The target was a NIPSNAP family protein from Pseudomonas, or possibly one domain of it: MAGLKTTLLAFHLMTFAGLFMPSLTAHASPVETTVPAKKQDAVYQLRIYEIFETNKAAFHERFRDHAMRIMTRYGFDIIALWETKTDQRTEFVYLIKWPDANVMRQGWEKLMADQEWSAIKAKSAAEHGAMVGEIQEKVMTLTDYSLIPTGLPRP

The starting design was a 63-residue, three-helix minibinder: MLDRATYDELLAAFQALARGNRRHLERGEISAEDSDYIERRLIERFEKAVRSGDFREARMLYF

The site combined target strands carrying Tyr49 and Glu50, loops carrying Phe52, Thr54 and Ala130, and helices carrying Trp108, Met112, Trp117 and Ala125. All structures and effects on binding described here were computed, not measured. Each round edited the baseline, the best design so far, and was compared with it. Edited residues always belong to the binder, and the residues they contact to the target.

The first round made Q15F and A16F in helix 1, where Gln15 had no stable contact and Ala16 grazed Ala125. The pair was predicted to be harmful. No reliable complex emerged, perhaps because two adjacent rings were hard to accommodate.

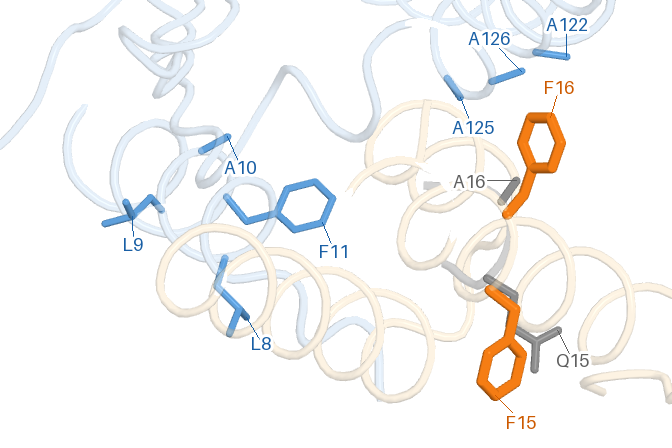
Q15F and A16F near target Phe11 and Ala125, with old side chains gray, new ones orange and target residues blue. Only one of the repeated predictions is pictured each time, with dashes for its possible hydrogen bonds; only those that persist from model to model count as bonds in the text.

Round 2 combined I38H in helix 2 with A58L in helix 3. Ile38 had rested against Phe52, while Ala58 had no regular partner. These edits were predicted to be highly advantageous and entered the baseline. His38 kept the Phe52 contact and Leu58 just reached Met112. As the binder shifted, its Asp34 left Thr54 and its Asn21 gained a hydrogen bond to the Ala130 backbone. Histidine's compact polar ring may suit the edge of Phe52, although either edit could have been responsible.

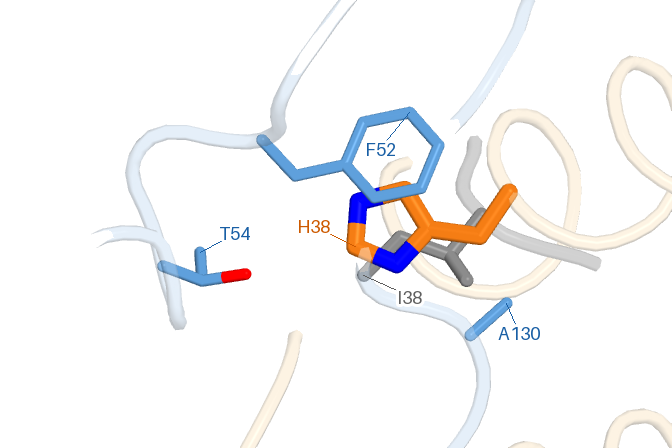
I38H beside target Phe52, Thr54 and Ala130.

Next came H24M in helix 1 and F63W at the C-terminus. His24 had leaned on His128 and hydrogen-bonded to the backbone there and at Glu127; binder Phe63 by now only brushed Arg62. The combination was predicted to be helpful, and both edits were kept. In a shifted pose, Met24 retained only the packing on His128, and Trp63 formed a backbone hydrogen bond with Arg62. These contacts did not clearly explain the gain.

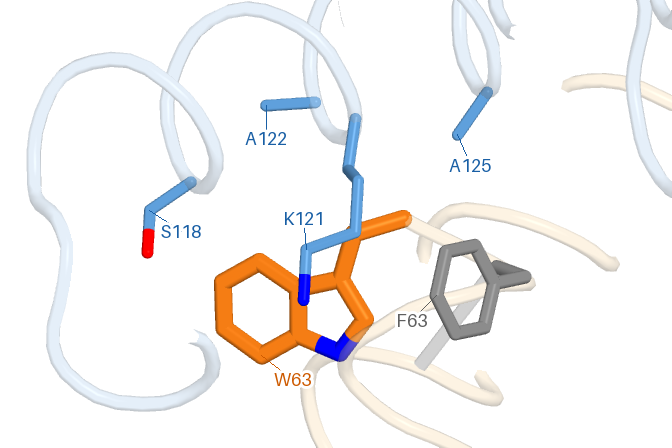
F63W near target Ser118, Lys121 and Ala122, with the old binder superimposed on the new pose.

In round 4, H38F replaced the histidine on Phe52, and M60L the helix 3 methionine on Trp108. The prediction was severely damaging, with no dependable pose. Losing histidine's polarity or methionine's flexibility could each have contributed.

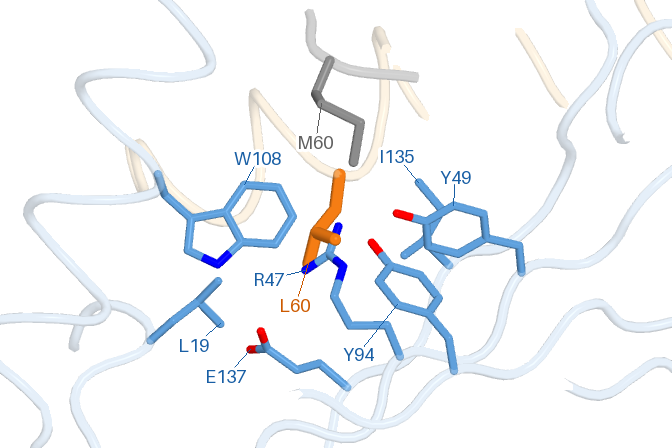
M60L modelled on the baseline pose near target Tyr49, Trp108 and Ile135.

Round 5 paired H38M, again at Phe52, with W63Q, at the residue bonded to Arg62. This was predicted to be very harmful. Both contacts survived in a shifted pose, and binder Asn21 added packing on Gly129. The contacts offered little explanation, though removing two rings may have weakened the fit.

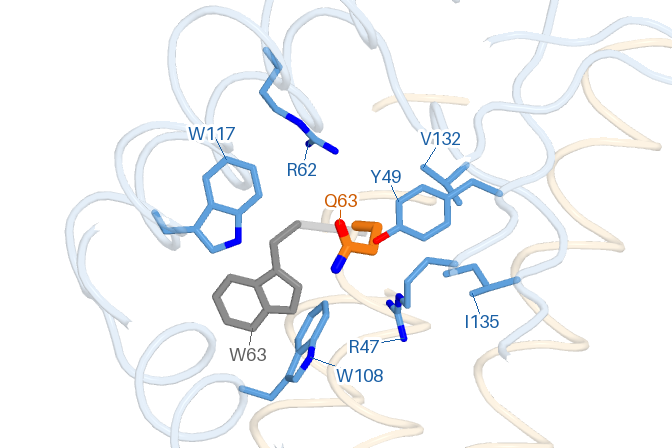
W63Q near target Tyr49, Arg62 and Trp117, with the old binder superimposed.

A16V and H38Y followed, altering the light contact with Ala125 and the packing on Phe52. Together they were predicted to be strongly damaging, and no credible complex formed. Three replacements of His38 had now fared badly, suggesting a preference for histidine, although each had a companion edit.

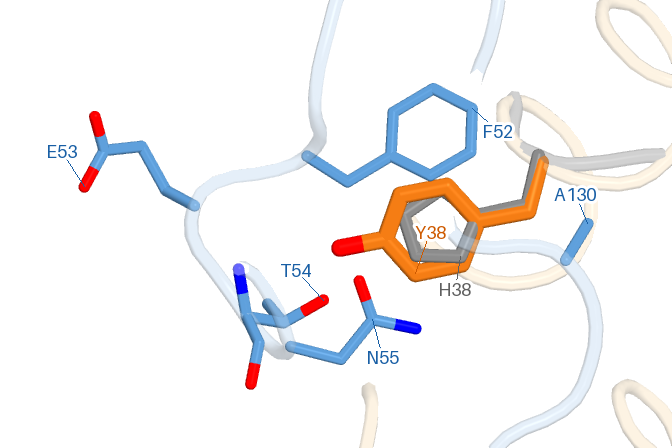
H38Y modelled on the baseline pose beside target Phe52 and Thr54.

Round 7 made D54E, at a loop residue without a lasting contact, and R59V, at a helix 3 residue lying against Met112. The edits were predicted to be tolerated, leaving the baseline unchanged. Neither new side chain engaged the target, but the binder moved and its Trp63 met Val132, possibly offsetting the loss.

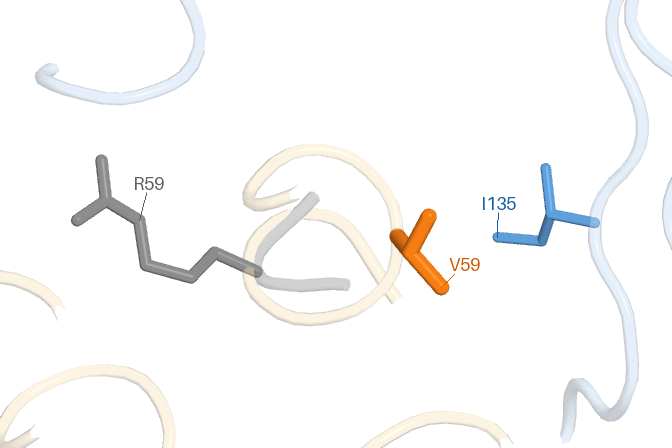
R59V near target Ile135, with the old binder superimposed.

In round 8, R56E reversed a helix 3 charge that skimmed Glu109, and W63F changed the residue bonded to Arg62. The pair was predicted to be harmless but brought no gain. Glu56 grazed Arg105, and binder Phe63 settled among Tyr49, Met71, Trp108 and Trp117. With the shift, binder Met60 reached Glu137 and Arg59 left Met112. The target's largely aromatic pocket appeared to accept phenylalanine readily.

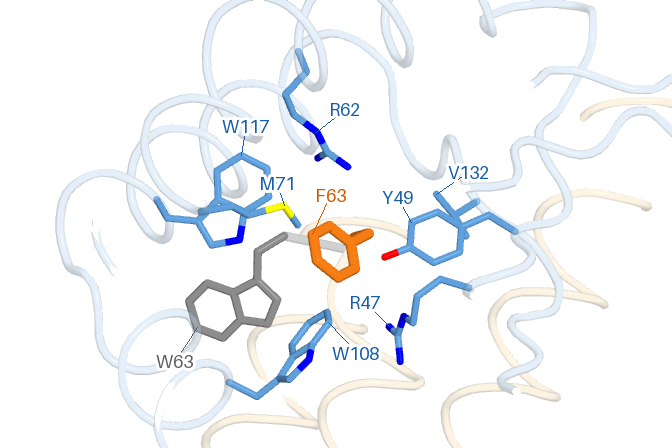
W63F among target Tyr49, Met71, Trp108 and Trp117, with the old binder superimposed.

Round 9 again made W63F at the Arg62 contact, now with Y62T, whose tyrosine had lightly touched Lys121. Prediction showed the pair to be tolerated, and the baseline stood. Thr62 packed against and hydrogen-bonded to Lys121, while binder Phe63 contacted Tyr49, Trp108, Met112 and Trp117. The new contacts may simply have balanced the smaller side chains.

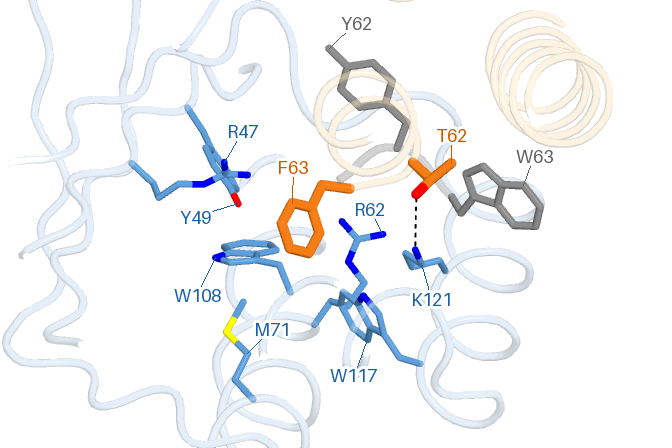
Y62T and W63F near target Lys121, Tyr49 and Trp117, with the old binder superimposed.

Round 10 introduced R22Q, at a helix 1 position with no consistent contact, and Y62W, at the tyrosine brushing Lys121. This combination was predicted to be advantageous and became the baseline. Gln22 stayed free, whereas Trp62, in an adjusted pose, covered Lys121, Ala122 and Ala125 and made a backbone hydrogen bond with Lys121. A broad indole suits the flat surface left by alanines and a lysine's aliphatic stem, making it the likelier contributor, though it was not tested alone.

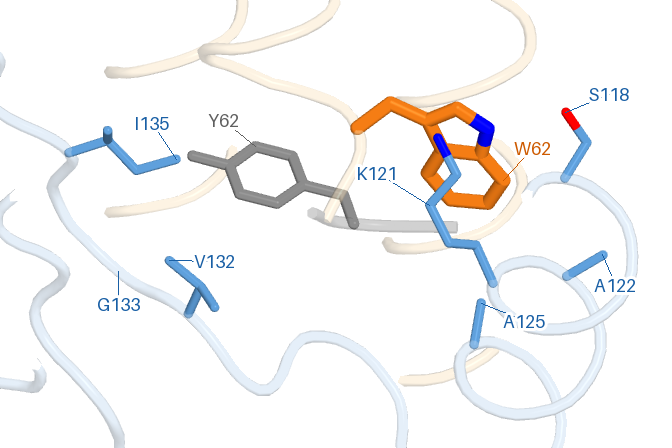
Y62W beside target Lys121, Ala122 and Ala125.

M60Q and W62T came next. Met60 now lay along Ile135, Gln136 and Glu137, and Trp62 on the Lys121 helix. The edits were predicted to be damaging. Gln60 hydrogen-bonded to Arg47 and touched Trp108 and Met112, but Thr62 found no partner. The binder shifted, gaining contacts near the target's N-terminus while its Asn21 lost the Ala130 bond. Those gains apparently could not replace the lost packing.

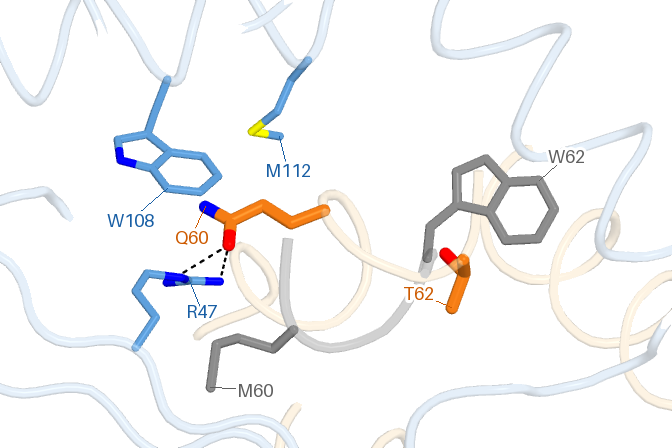
M60Q and W62T, with target Arg47, Trp108 and Met112 and the old binder superimposed.

Round 12 applied M24F to the methionine on His128 and I30H to the loop isoleucine on Thr54. A very harmful effect was predicted, and the binder found no convincing pose. Two rigid rings may have crowded this end of the interface.

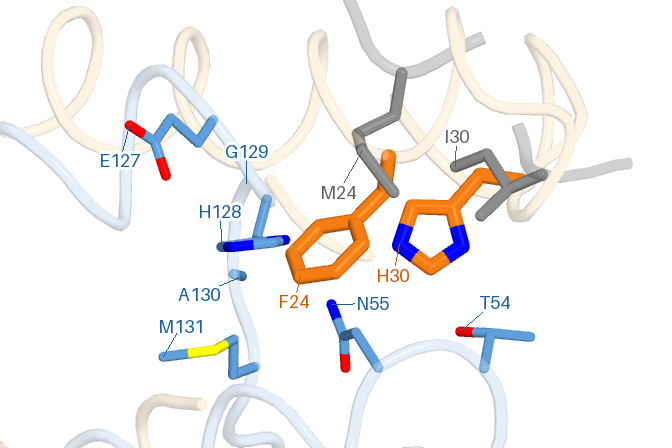
M24F and I30H modelled on the baseline pose near target Thr54 and His128.

In round 13, N21M replaced the asparagine bonded to the Ala130 backbone, and E29D shortened a loop residue grazing Glu127. The pair was predicted to be severely damaging. Met21 rested on Gly129 and Asp29 lost contact; in the altered pose, binder Tyr37 left Glu50 and Arg41 left Phe52, despite new contacts elsewhere. Methionine cannot reproduce the amide's hydrogen bond, which may have held the helices in register.

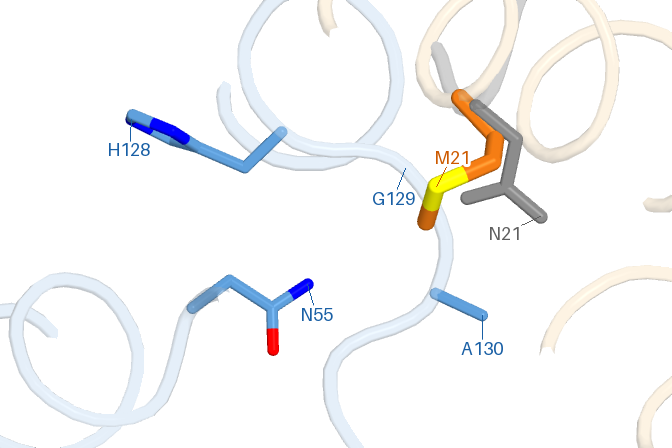
N21M near target Gly129 and Ala130, with the old binder superimposed.

Round 14 made G20Q and R23H in helix 1. Gly20 had just touched Ala125 and Gly129, and Arg23 Ala126. The edits were predicted to be highly harmful, with no trustworthy complex. Glycine lets a helix approach closely, so glutamine may have lacked room.

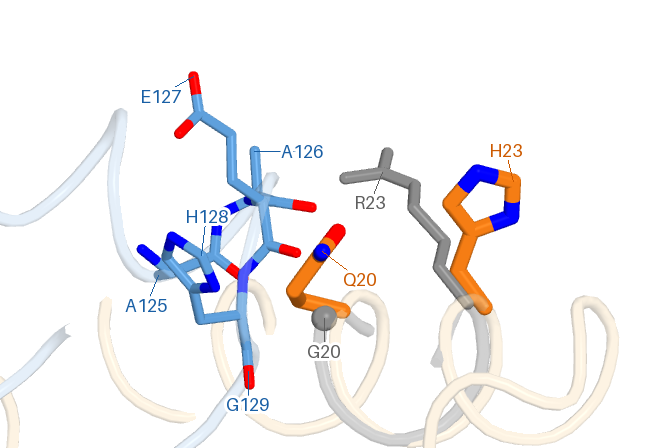
G20Q and R23H modelled on the baseline pose near target Ala125, Ala126 and Gly129.

I30E then changed the residue on Thr54, alongside R56Q at a position now without a partner. The predicted effect was damaging. Glu30 kept the packing and added a hydrogen bond to Thr54, and Gln56 remained free. However, the binder moved toward contacts with the target's N-terminal segment, and its Arg59 lost a backbone bond and packing with Arg47. One new hydrogen bond may not have repaid the cost of partly burying a charge.

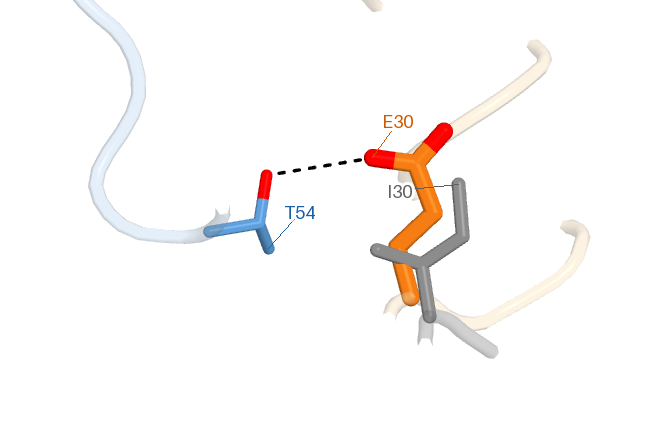
I30E beside target Thr54, with the old binder superimposed.

Round 16 combined L17Y, at the helix 1 leucine on Ala125 and Ala130, with R23L, at the arginine skimming Ala126. These were predicted to be harmful. Both positions kept their contacts, but binder Trp62 lost Ala122 and Ala125, suggesting that tyrosine disturbed their shared patch.

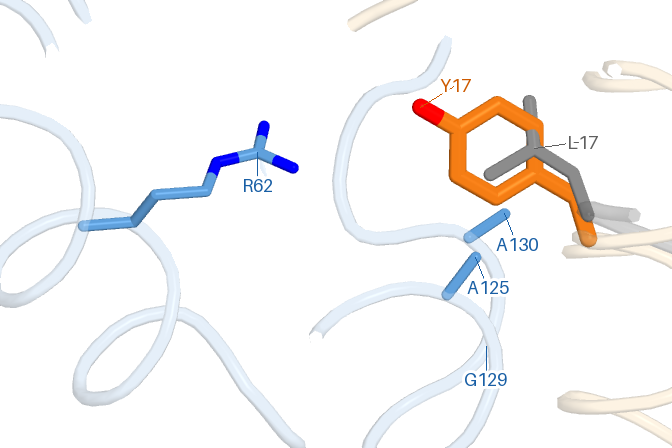
L17Y near target Ala125, Gly129 and Ala130.

Round 17 made N21V and R41Q. Asn21 had bonded to Ala130, while Arg41 in helix 2 had formed a salt bridge with Glu50 and lain against Phe52 and Gly133, near the like charge of Arg89. The pair was predicted to be strongly damaging, and no reliable pose remained. Removing two polar anchors probably outweighed any relief of repulsion.

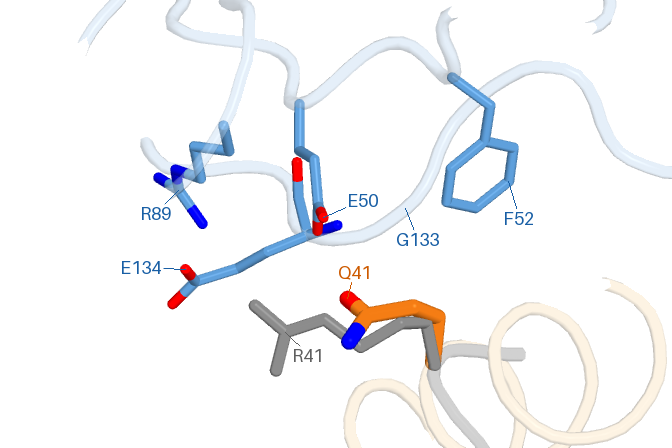
R41Q modelled on the baseline pose near target Glu50, Phe52 and Arg89.

Round 18 joined A16L, at the slight Ala125 contact, to M24F, at His128. They were predicted to be harmless and were not carried forward. Leu16 brushed Ala122 and Ala125, and Phe24 spread across Thr54, Asn55 and His128. Binder Arg27 gained a bond to the Ala126 backbone, but Leu17, Arg45 and Trp62 each lost some packing. Since Phe24 could be accommodated, I30H became the likelier cause of the round 12 result.

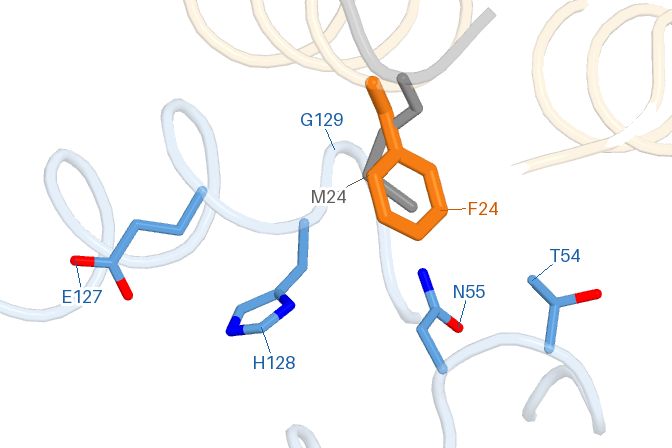
M24F beside target Thr54, Asn55 and His128.

In round 19, L17T replaced the leucine on Ala125 and Ala130, and R27I the helix 1 arginine bonded to the Glu127 backbone. The edits were predicted to be damaging. Thr17 touched Gly129 and Ala130, Ile27 made no stable contact, and binder Trp62 lost its hold on the Lys121 helix as the pose changed. As with Tyr17, this suggested that leucine helped seat the tryptophan.

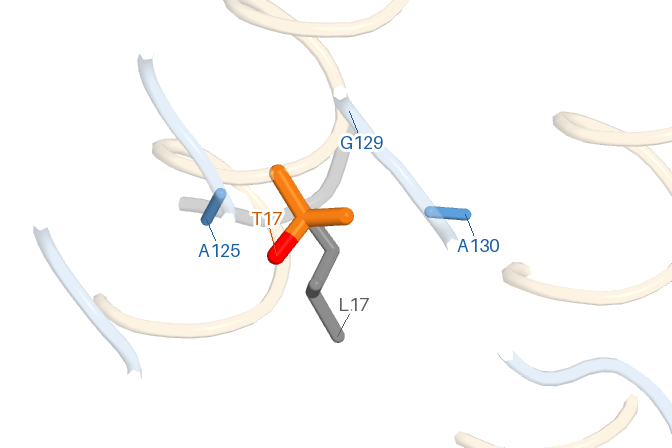
L17T near target Ala125, Gly129 and Ala130.

The best design came from round 10 and carried R22Q, H24M, I38H, A58L, Y62W and F63W. It was predicted to be far better than the start, with a confidently modelled interface: MLDRATYDELLAAFQALARGNQRMLERGEISAEDSDYHERRLIERFEKAVRSGDFRELRMLWW

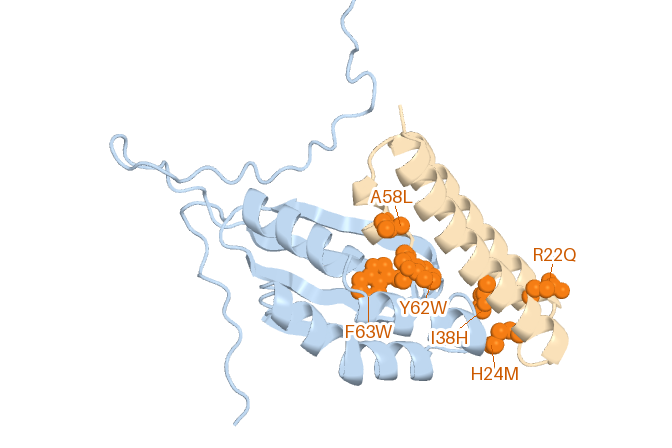
The final complex, with the target pale blue, the binder pale orange and side chains that differ from the start as orange spheres.

Because edits came in pairs, individual preferences remained inferences. The predictions favored aromatic residues at the binder's C-terminus: tryptophan at 62 on the target's Lys121 helix, and tryptophan or phenylalanine at 63 in the pocket of Tyr49, Met71, Trp108 and Trp117. Nonpolar packing came from binder Leu17 on Ala125 and Ala130, methionine or phenylalanine at 24 on His128, Ile30 on Thr54, Leu58 on Met112 and Met60 along the Ile135 strand. Histidine was favored at 38, against Phe52. The binder's modelled polar anchors were Asn21, Arg27 and Arg45 to the target backbone, and Tyr37 and Arg41 to Glu50. The predictions argued against enlarging Gly20, resizing Leu17, making position 30 polar, replacing His38 with a more hydrophobic residue, or giving up the side-chain bonds of Asn21 and Arg41.